Biochemist: Which surface of this Chloroflexota bacterium cupin domain-containing protein does the minibinder cover?

Target: MSGSVEQRLRAEAEHCYQWSNGPGAEYAVHTHPYRKILYVERGGITFTPTAGAAIVMRAGDRVDLPANTPHGAVVGSDGVVCWEGRAKAAEP

Starting binder: DKLYKKILSKLSPEERKHAKDALRIIRRNTSKARRRIRRAKKRGLSRREFKKEAQSIWNEAREKIMDELFEKGYNFAYKLGGVIDDEYNELIN

A model of the two together, with the target as the first chain:
């Protein structure tokens, strides 16, 4: 597989950075005013949009979270390490 | 200043000329988060509810910090996530 999740993210997003959280961490419902691209580098996390199905993610998985989409999240039992950024406006 | 030293340790010599501004941005947003977490603790929440709210407050602060740093052109912001996470771990533990 060519490229790390960081490299893949940087090809399609700006303001890229890594973060992590411990097992079972929960995020309250929130929104972002930008389109977010996120890759899971290690572990797992489940995003829970208020409208729609949960998005279960494991290492290597990618999600495209549209701007202003209310969602929460729960970190998996092994914790999570993610890379995220703002989607580039390059392609309509 | 322990936070400032942590920030400096992540930055190249060239990046360090912006370290004080990065410190200001991190400290401002984490100070706001600390106050919100203290208020949440006083609301009589269960331990689980408190940890969930505290985690959400801190994650919001981290996002604001990263956004502000990147908006100023400080691409070194990606190196500072661990510094911010360390501050939370000290606060909550």

Structural biologist: Mainly strands and neighboring loops, where aromatic side chains lie among charged ones. Binder helix 3 runs from the target's E26 past Y27 to K36, R86 and H15, while helix 4 rests against its Y17. All structures and effects here are computed, not measured.

Biochemist: The starting binder is our baseline, then. What does E63N+F70D+Y78I+D85R do?

Structural biologist: It is predicted to impair binding severely. The swaps remove a salt bridge to target K36 and the rings lying against target H15 and Y17. No reliable pose emerges, and the blame cannot be divided.

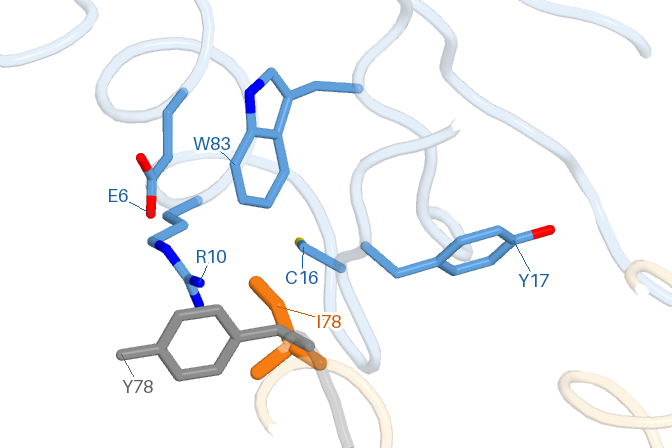
Binder swap Y78I near target R10, Y17 and W83, with the old side chain gray, the new one orange and target residues blue. The close-ups each come from a single predicted structure, whose polar contacts are dashed; some don't hold up in repeat predictions, and the text doesn't count them.

Biochemist: How about T30H+N59G+N75P?

Structural biologist: The score is essentially unchanged. Glycine gives up N59's packing against target Y27, suggesting that contact is dispensable. Binder positions 30 and 75 have no lasting target contact before or after.

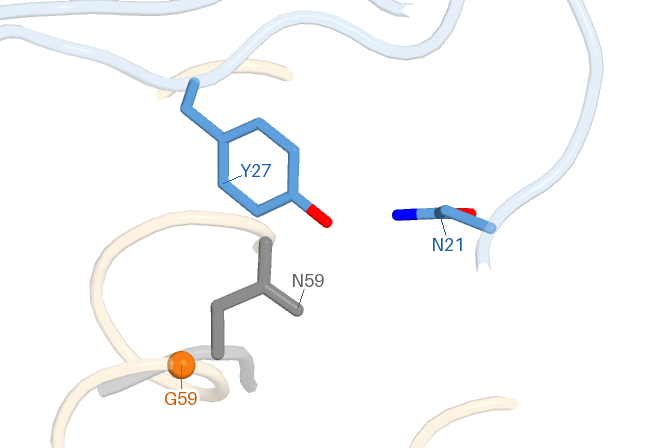
Binder swap N59G beside target N21 and Y27.

Biochemist: And K52R+S56N+D85T+E87M?

Structural biologist: It is computed to be neutral. Arginine keeps the salt bridge to target E26 and reaches A28; asparagine keeps the hydrogen bond to A28's backbone and adds packing there and on target H30. The other swaps add no contacts, and the baseline stays.

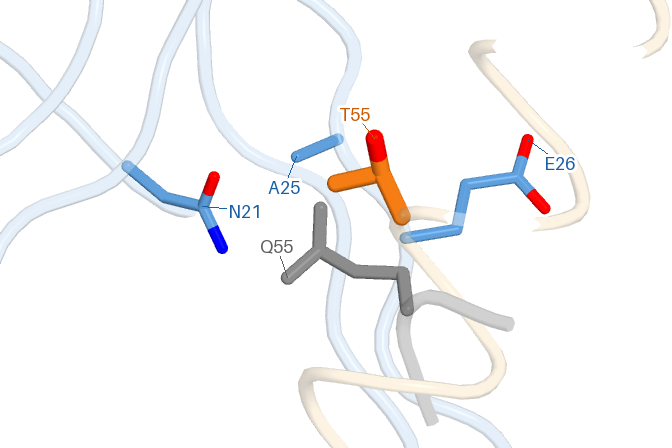
Binder swaps K52R+S56N near target E26, A28 and H30.

Biochemist: What comes of K52F+S56R+R62L+Y78E?

Structural biologist: Predicted binding stays about level. The binder loses a salt bridge to target E26 and the hydrogen bond to A28. Meanwhile L62 meets target Y17, E78 pairs with target R10, and D85 hydrogen-bonds to target S20. Gains and losses may cancel, and nothing is kept.

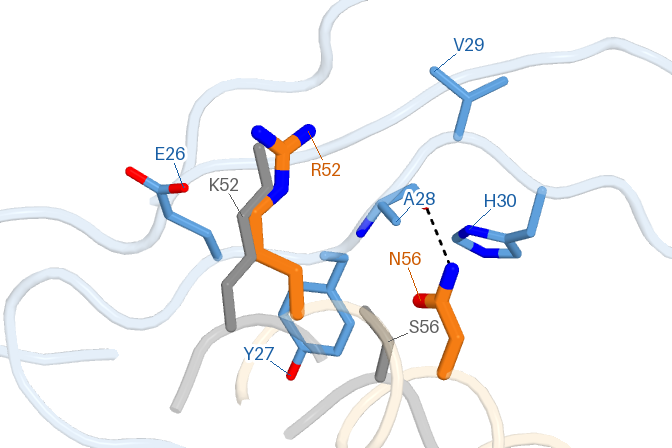
Binder swaps K52R+S56N near target E26, A28 and H30.



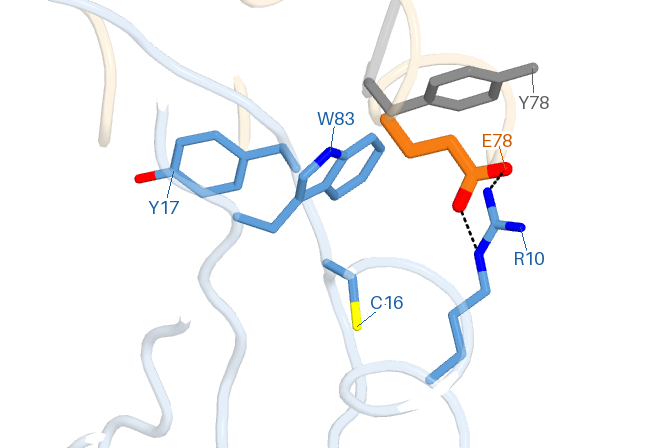
Binder swap Y78E near target R10, Y17 and W83.

Biochemist: What about K5E+N59G?

Structural biologist: The design is comparable to the baseline by the score. Position 5, in binder helix 1, is outside the interface, and losing the contact with target Y27 again has no evident cost.

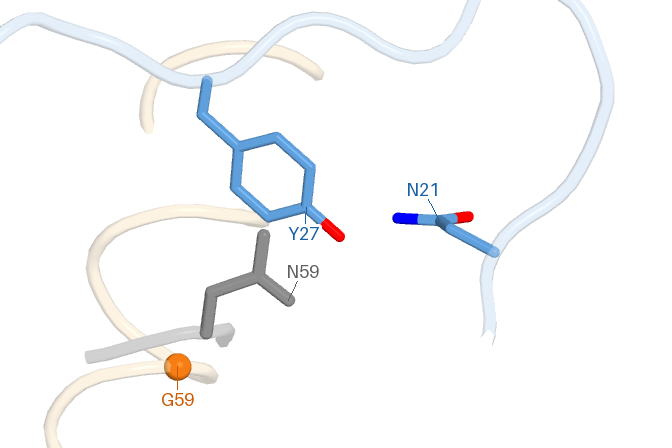
Binder swap N59G with target N21 and Y27.

Biochemist: And N59G+N75P+D85S?

Structural biologist: The modelled interface improves, making this the new baseline. Where aspartate only grazes target S20, the smaller serine nestles against it and hydrogen-bonds to its backbone. Binder R48 also gains packing on target E26, and Y78 on target R10 and W83. Serine is a plausible contributor, since G59 and P75 make no stable contact, but it is not tested alone.

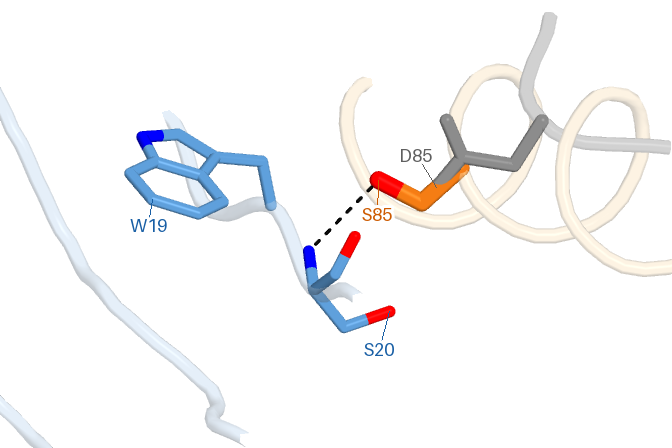
Binder swap D85S beside target W19 and S20.

Biochemist: How does F70M+Y78Q+N89D compare?

Structural biologist: It is predicted to bind worse, in a different pose. F70's ring lies against target H15, and Y78's against target E6, R10 and W83; their flexible replacements only skim the surface. D89 loses a faint contact with target S20 and N21. Lost aromatic packing may explain the decline.

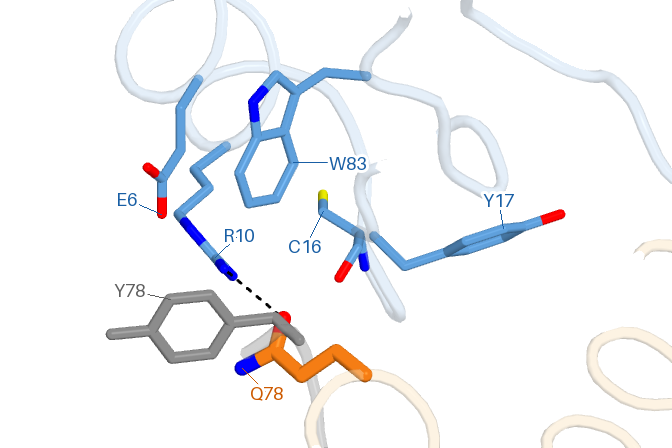
Binder swap Y78Q among target E6, R10, Y17 and W83.

Biochemist: What happens with E60D+Y78E?

Structural biologist: The pair is computed to be strongly favorable and joins the baseline. E78, in helix 4, trades ring packing for a salt bridge to target R10 and contact with Y17, despite the target's acidic E6 nearby. D60 merely brushes target H30, while binder K52 and S56 gain hydrogen bonds to target A28's backbone. Charge pairing probably helps, but Y78E also appears in an earlier neutral design, so context seems to matter.

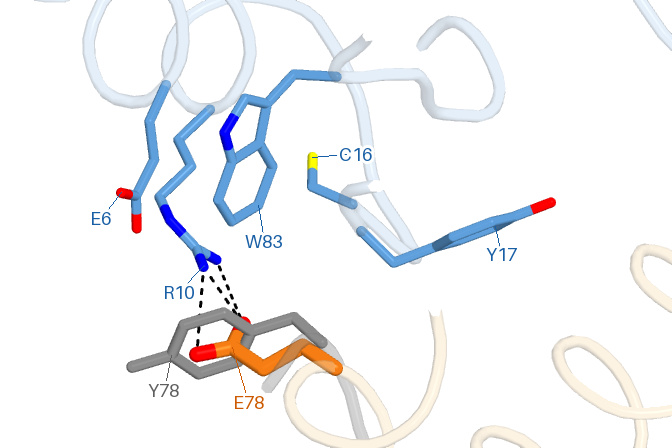
Binder swap Y78E near target E6, R10 and Y17.

Biochemist: And T30H+R38Q, in helix 2?

Structural biologist: That design is inferior by the score. Neither position engages the target before or after, so the contacts offer no explanation.

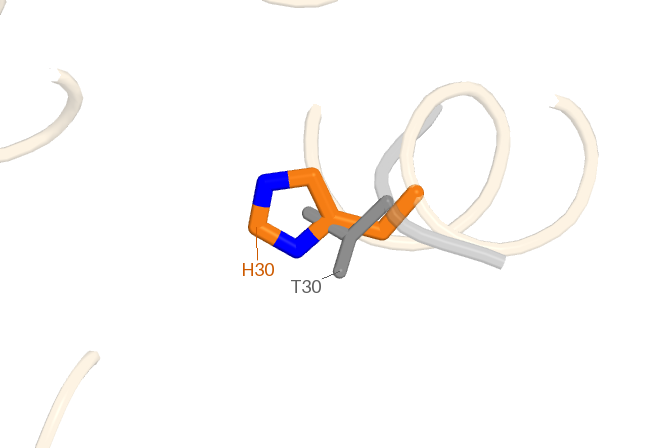
Binder swap T30H, with no target residue close enough to draw.

Biochemist: What does I7L+K51I+G82E do?

Structural biologist: The modelled interface deteriorates sharply. G82's backbone hydrogen bond to target Q18 disappears, the pose shifts, and binder R48 and K52 lose contacts with target E26 and A28. Having no side chain, glycine probably lets helix 4 approach the strand closely. Positions 7 and 51 have little or no contact, though their swaps could contribute.

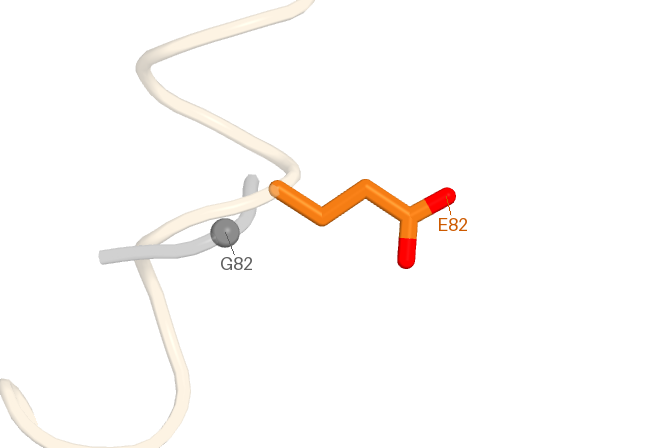
Binder swap G82E, with the old binder overlaid on the new pose and no target residue close enough to draw.

Biochemist: How about R62V+E63F+F70L?

Structural biologist: It is predicted to impair binding. Valine loses R62's salt bridge to target E84, hydrogen bond to Y17 and packing on Y17 and W19. Phenylalanine exchanges E63's polar bonds to target H32, Y34 and K36 for aromatic packing in a shifted pose, while L70 still meets target H15. Hydrophobic contact apparently cannot replace this polar network.

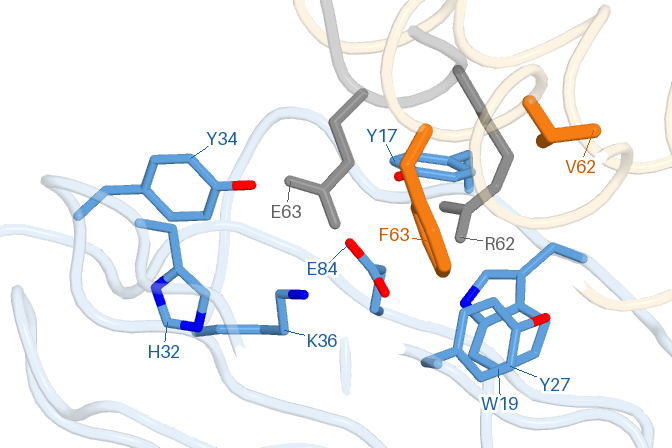
Binder swaps E63F+R62V among target Y17, W19, H32, Y34, K36 and E84.

Biochemist: And Y4F+A33S+F50R+K52R?

Structural biologist: This design is superior by the score and becomes the baseline. R52 keeps lysine's packing and backbone hydrogen bond to target A28, while its guanidinium adds a salt bridge to target E26. Only this swap touches the target, but the others may matter, since an earlier design containing K52R is neutral.

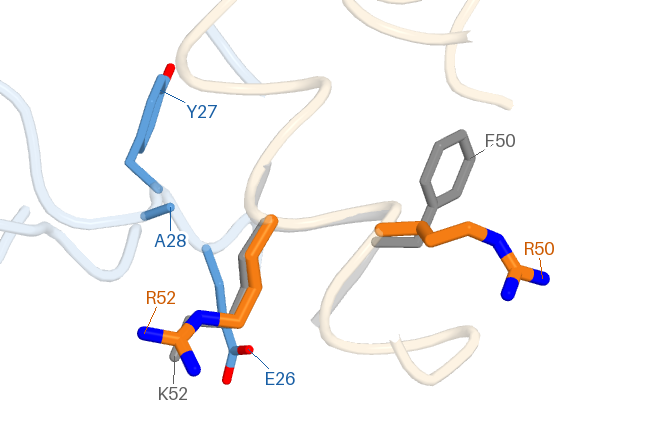
Binder swaps K52R+F50R with target E26, Y27 and A28.

Biochemist: What follows from F4Y+R52K+S85D?

Structural biologist: Predicted binding is much worse. The binder shifts, K52 settles on target G24 instead of E26 and A28, and D85 loses serine's hold on target W19 and S20. All these swaps restore starting residues, so their suitability seems to depend on the surrounding sequence.

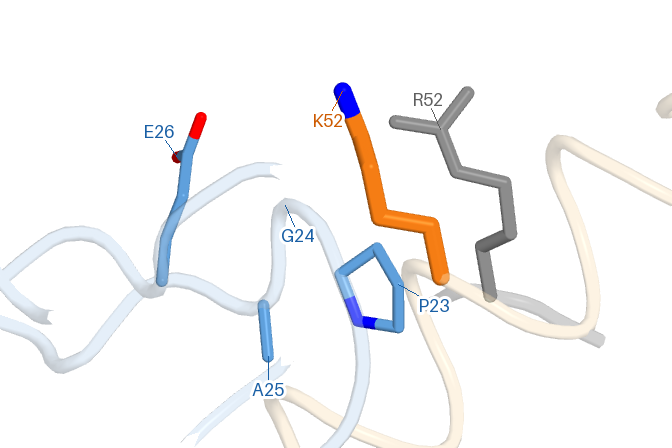
Binder swap R52K near target G24 and E26, with the old binder overlaid on the new pose.

Biochemist: What about E53H+D67M?

Structural biologist: It is computed to be highly unfavorable. Histidine loses E53's packing on target A28. Uncharged methionine touches target P33 but cannot replace D67's salt bridge to target R86. Binder R48 also loses its bridge to target E26, suggesting a disturbance along helix 3.

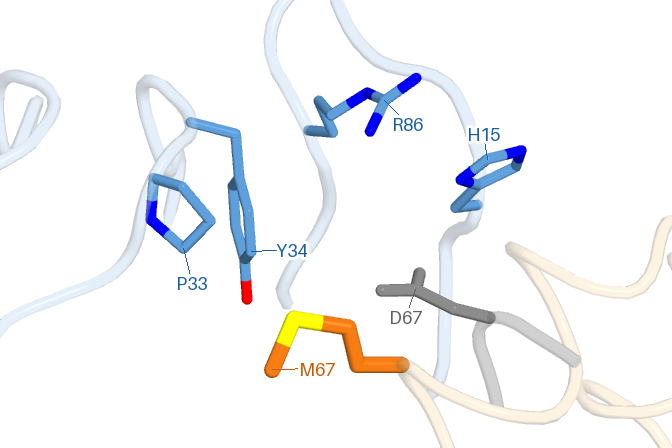
Binder swap D67M near target P33 and R86.

Biochemist: And R52Q+R62N+D67A+N89D?

Structural biologist: It is predicted to bind far worse. The neutral replacements forfeit salt bridges to target E26, E84 and R86, D89 loses asparagine's hydrogen bond to target S20, and the pose moves. No single loss is isolated.

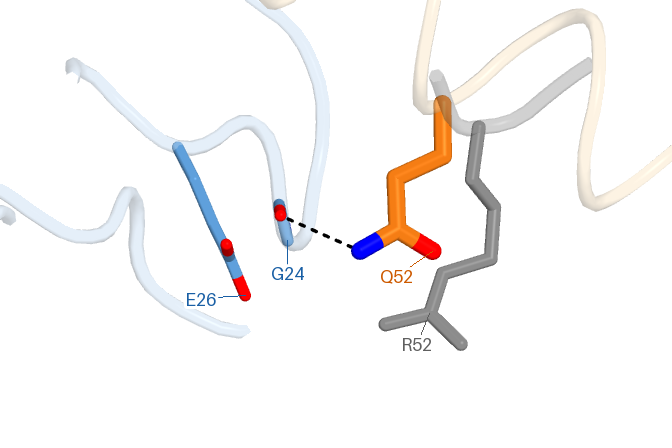
Binder swap R52Q near target G24 and E26, with the old binder overlaid on the new pose.

Biochemist: Which design is best overall?

Structural biologist: The one carrying Y4F+A33S+F50R+K52R+N59G+E60D+N75P+Y78E+D85S. Its interface is confidently modelled, and it is predicted to bind far better than the start.

Its sequence: DKLFKKILSKLSPEERKHAKDALRIIRRNTSKSRRRIRRAKKRGLSRRERKREAQSIWGDAREKIMDELFEKGYPFAEKLGGVISDEYNELIN

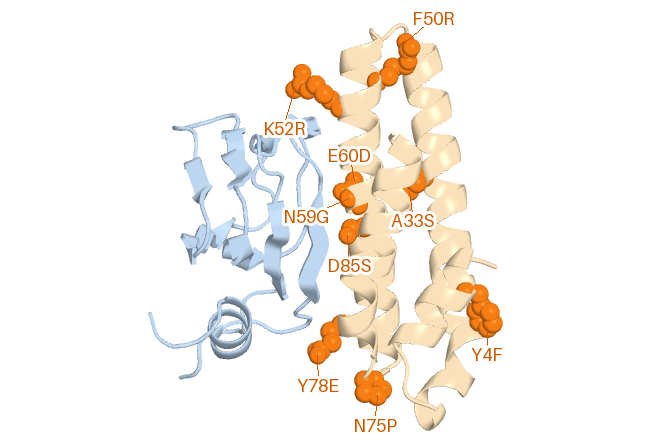
The final complex, with the target pale blue, the binder pale orange and side chains differing from the start as orange spheres.

Biochemist: So what does this target want from a binder?

Structural biologist: The predictions favor complementary charges along helix 3: arginines at 48 and 52 for target E26, arginine at 62 for E84, glutamate at 63 for K36, H32 and Y34, and aspartate at 67 for R86. Binder Q55 and S56 supply hydrogen bonds, while M66 and F70 cover target Y17 and H15.

On helix 4, they favor glutamate at 78 facing target R10, glycine at 82 against target Q18, and serine at 85 and asparagine at 89 bonding to target S20's backbone. They disfavor combinations that strip helix 3's salt bridges, make its polar network hydrophobic, or put acidic side chains at binder positions 82, 85 or 89.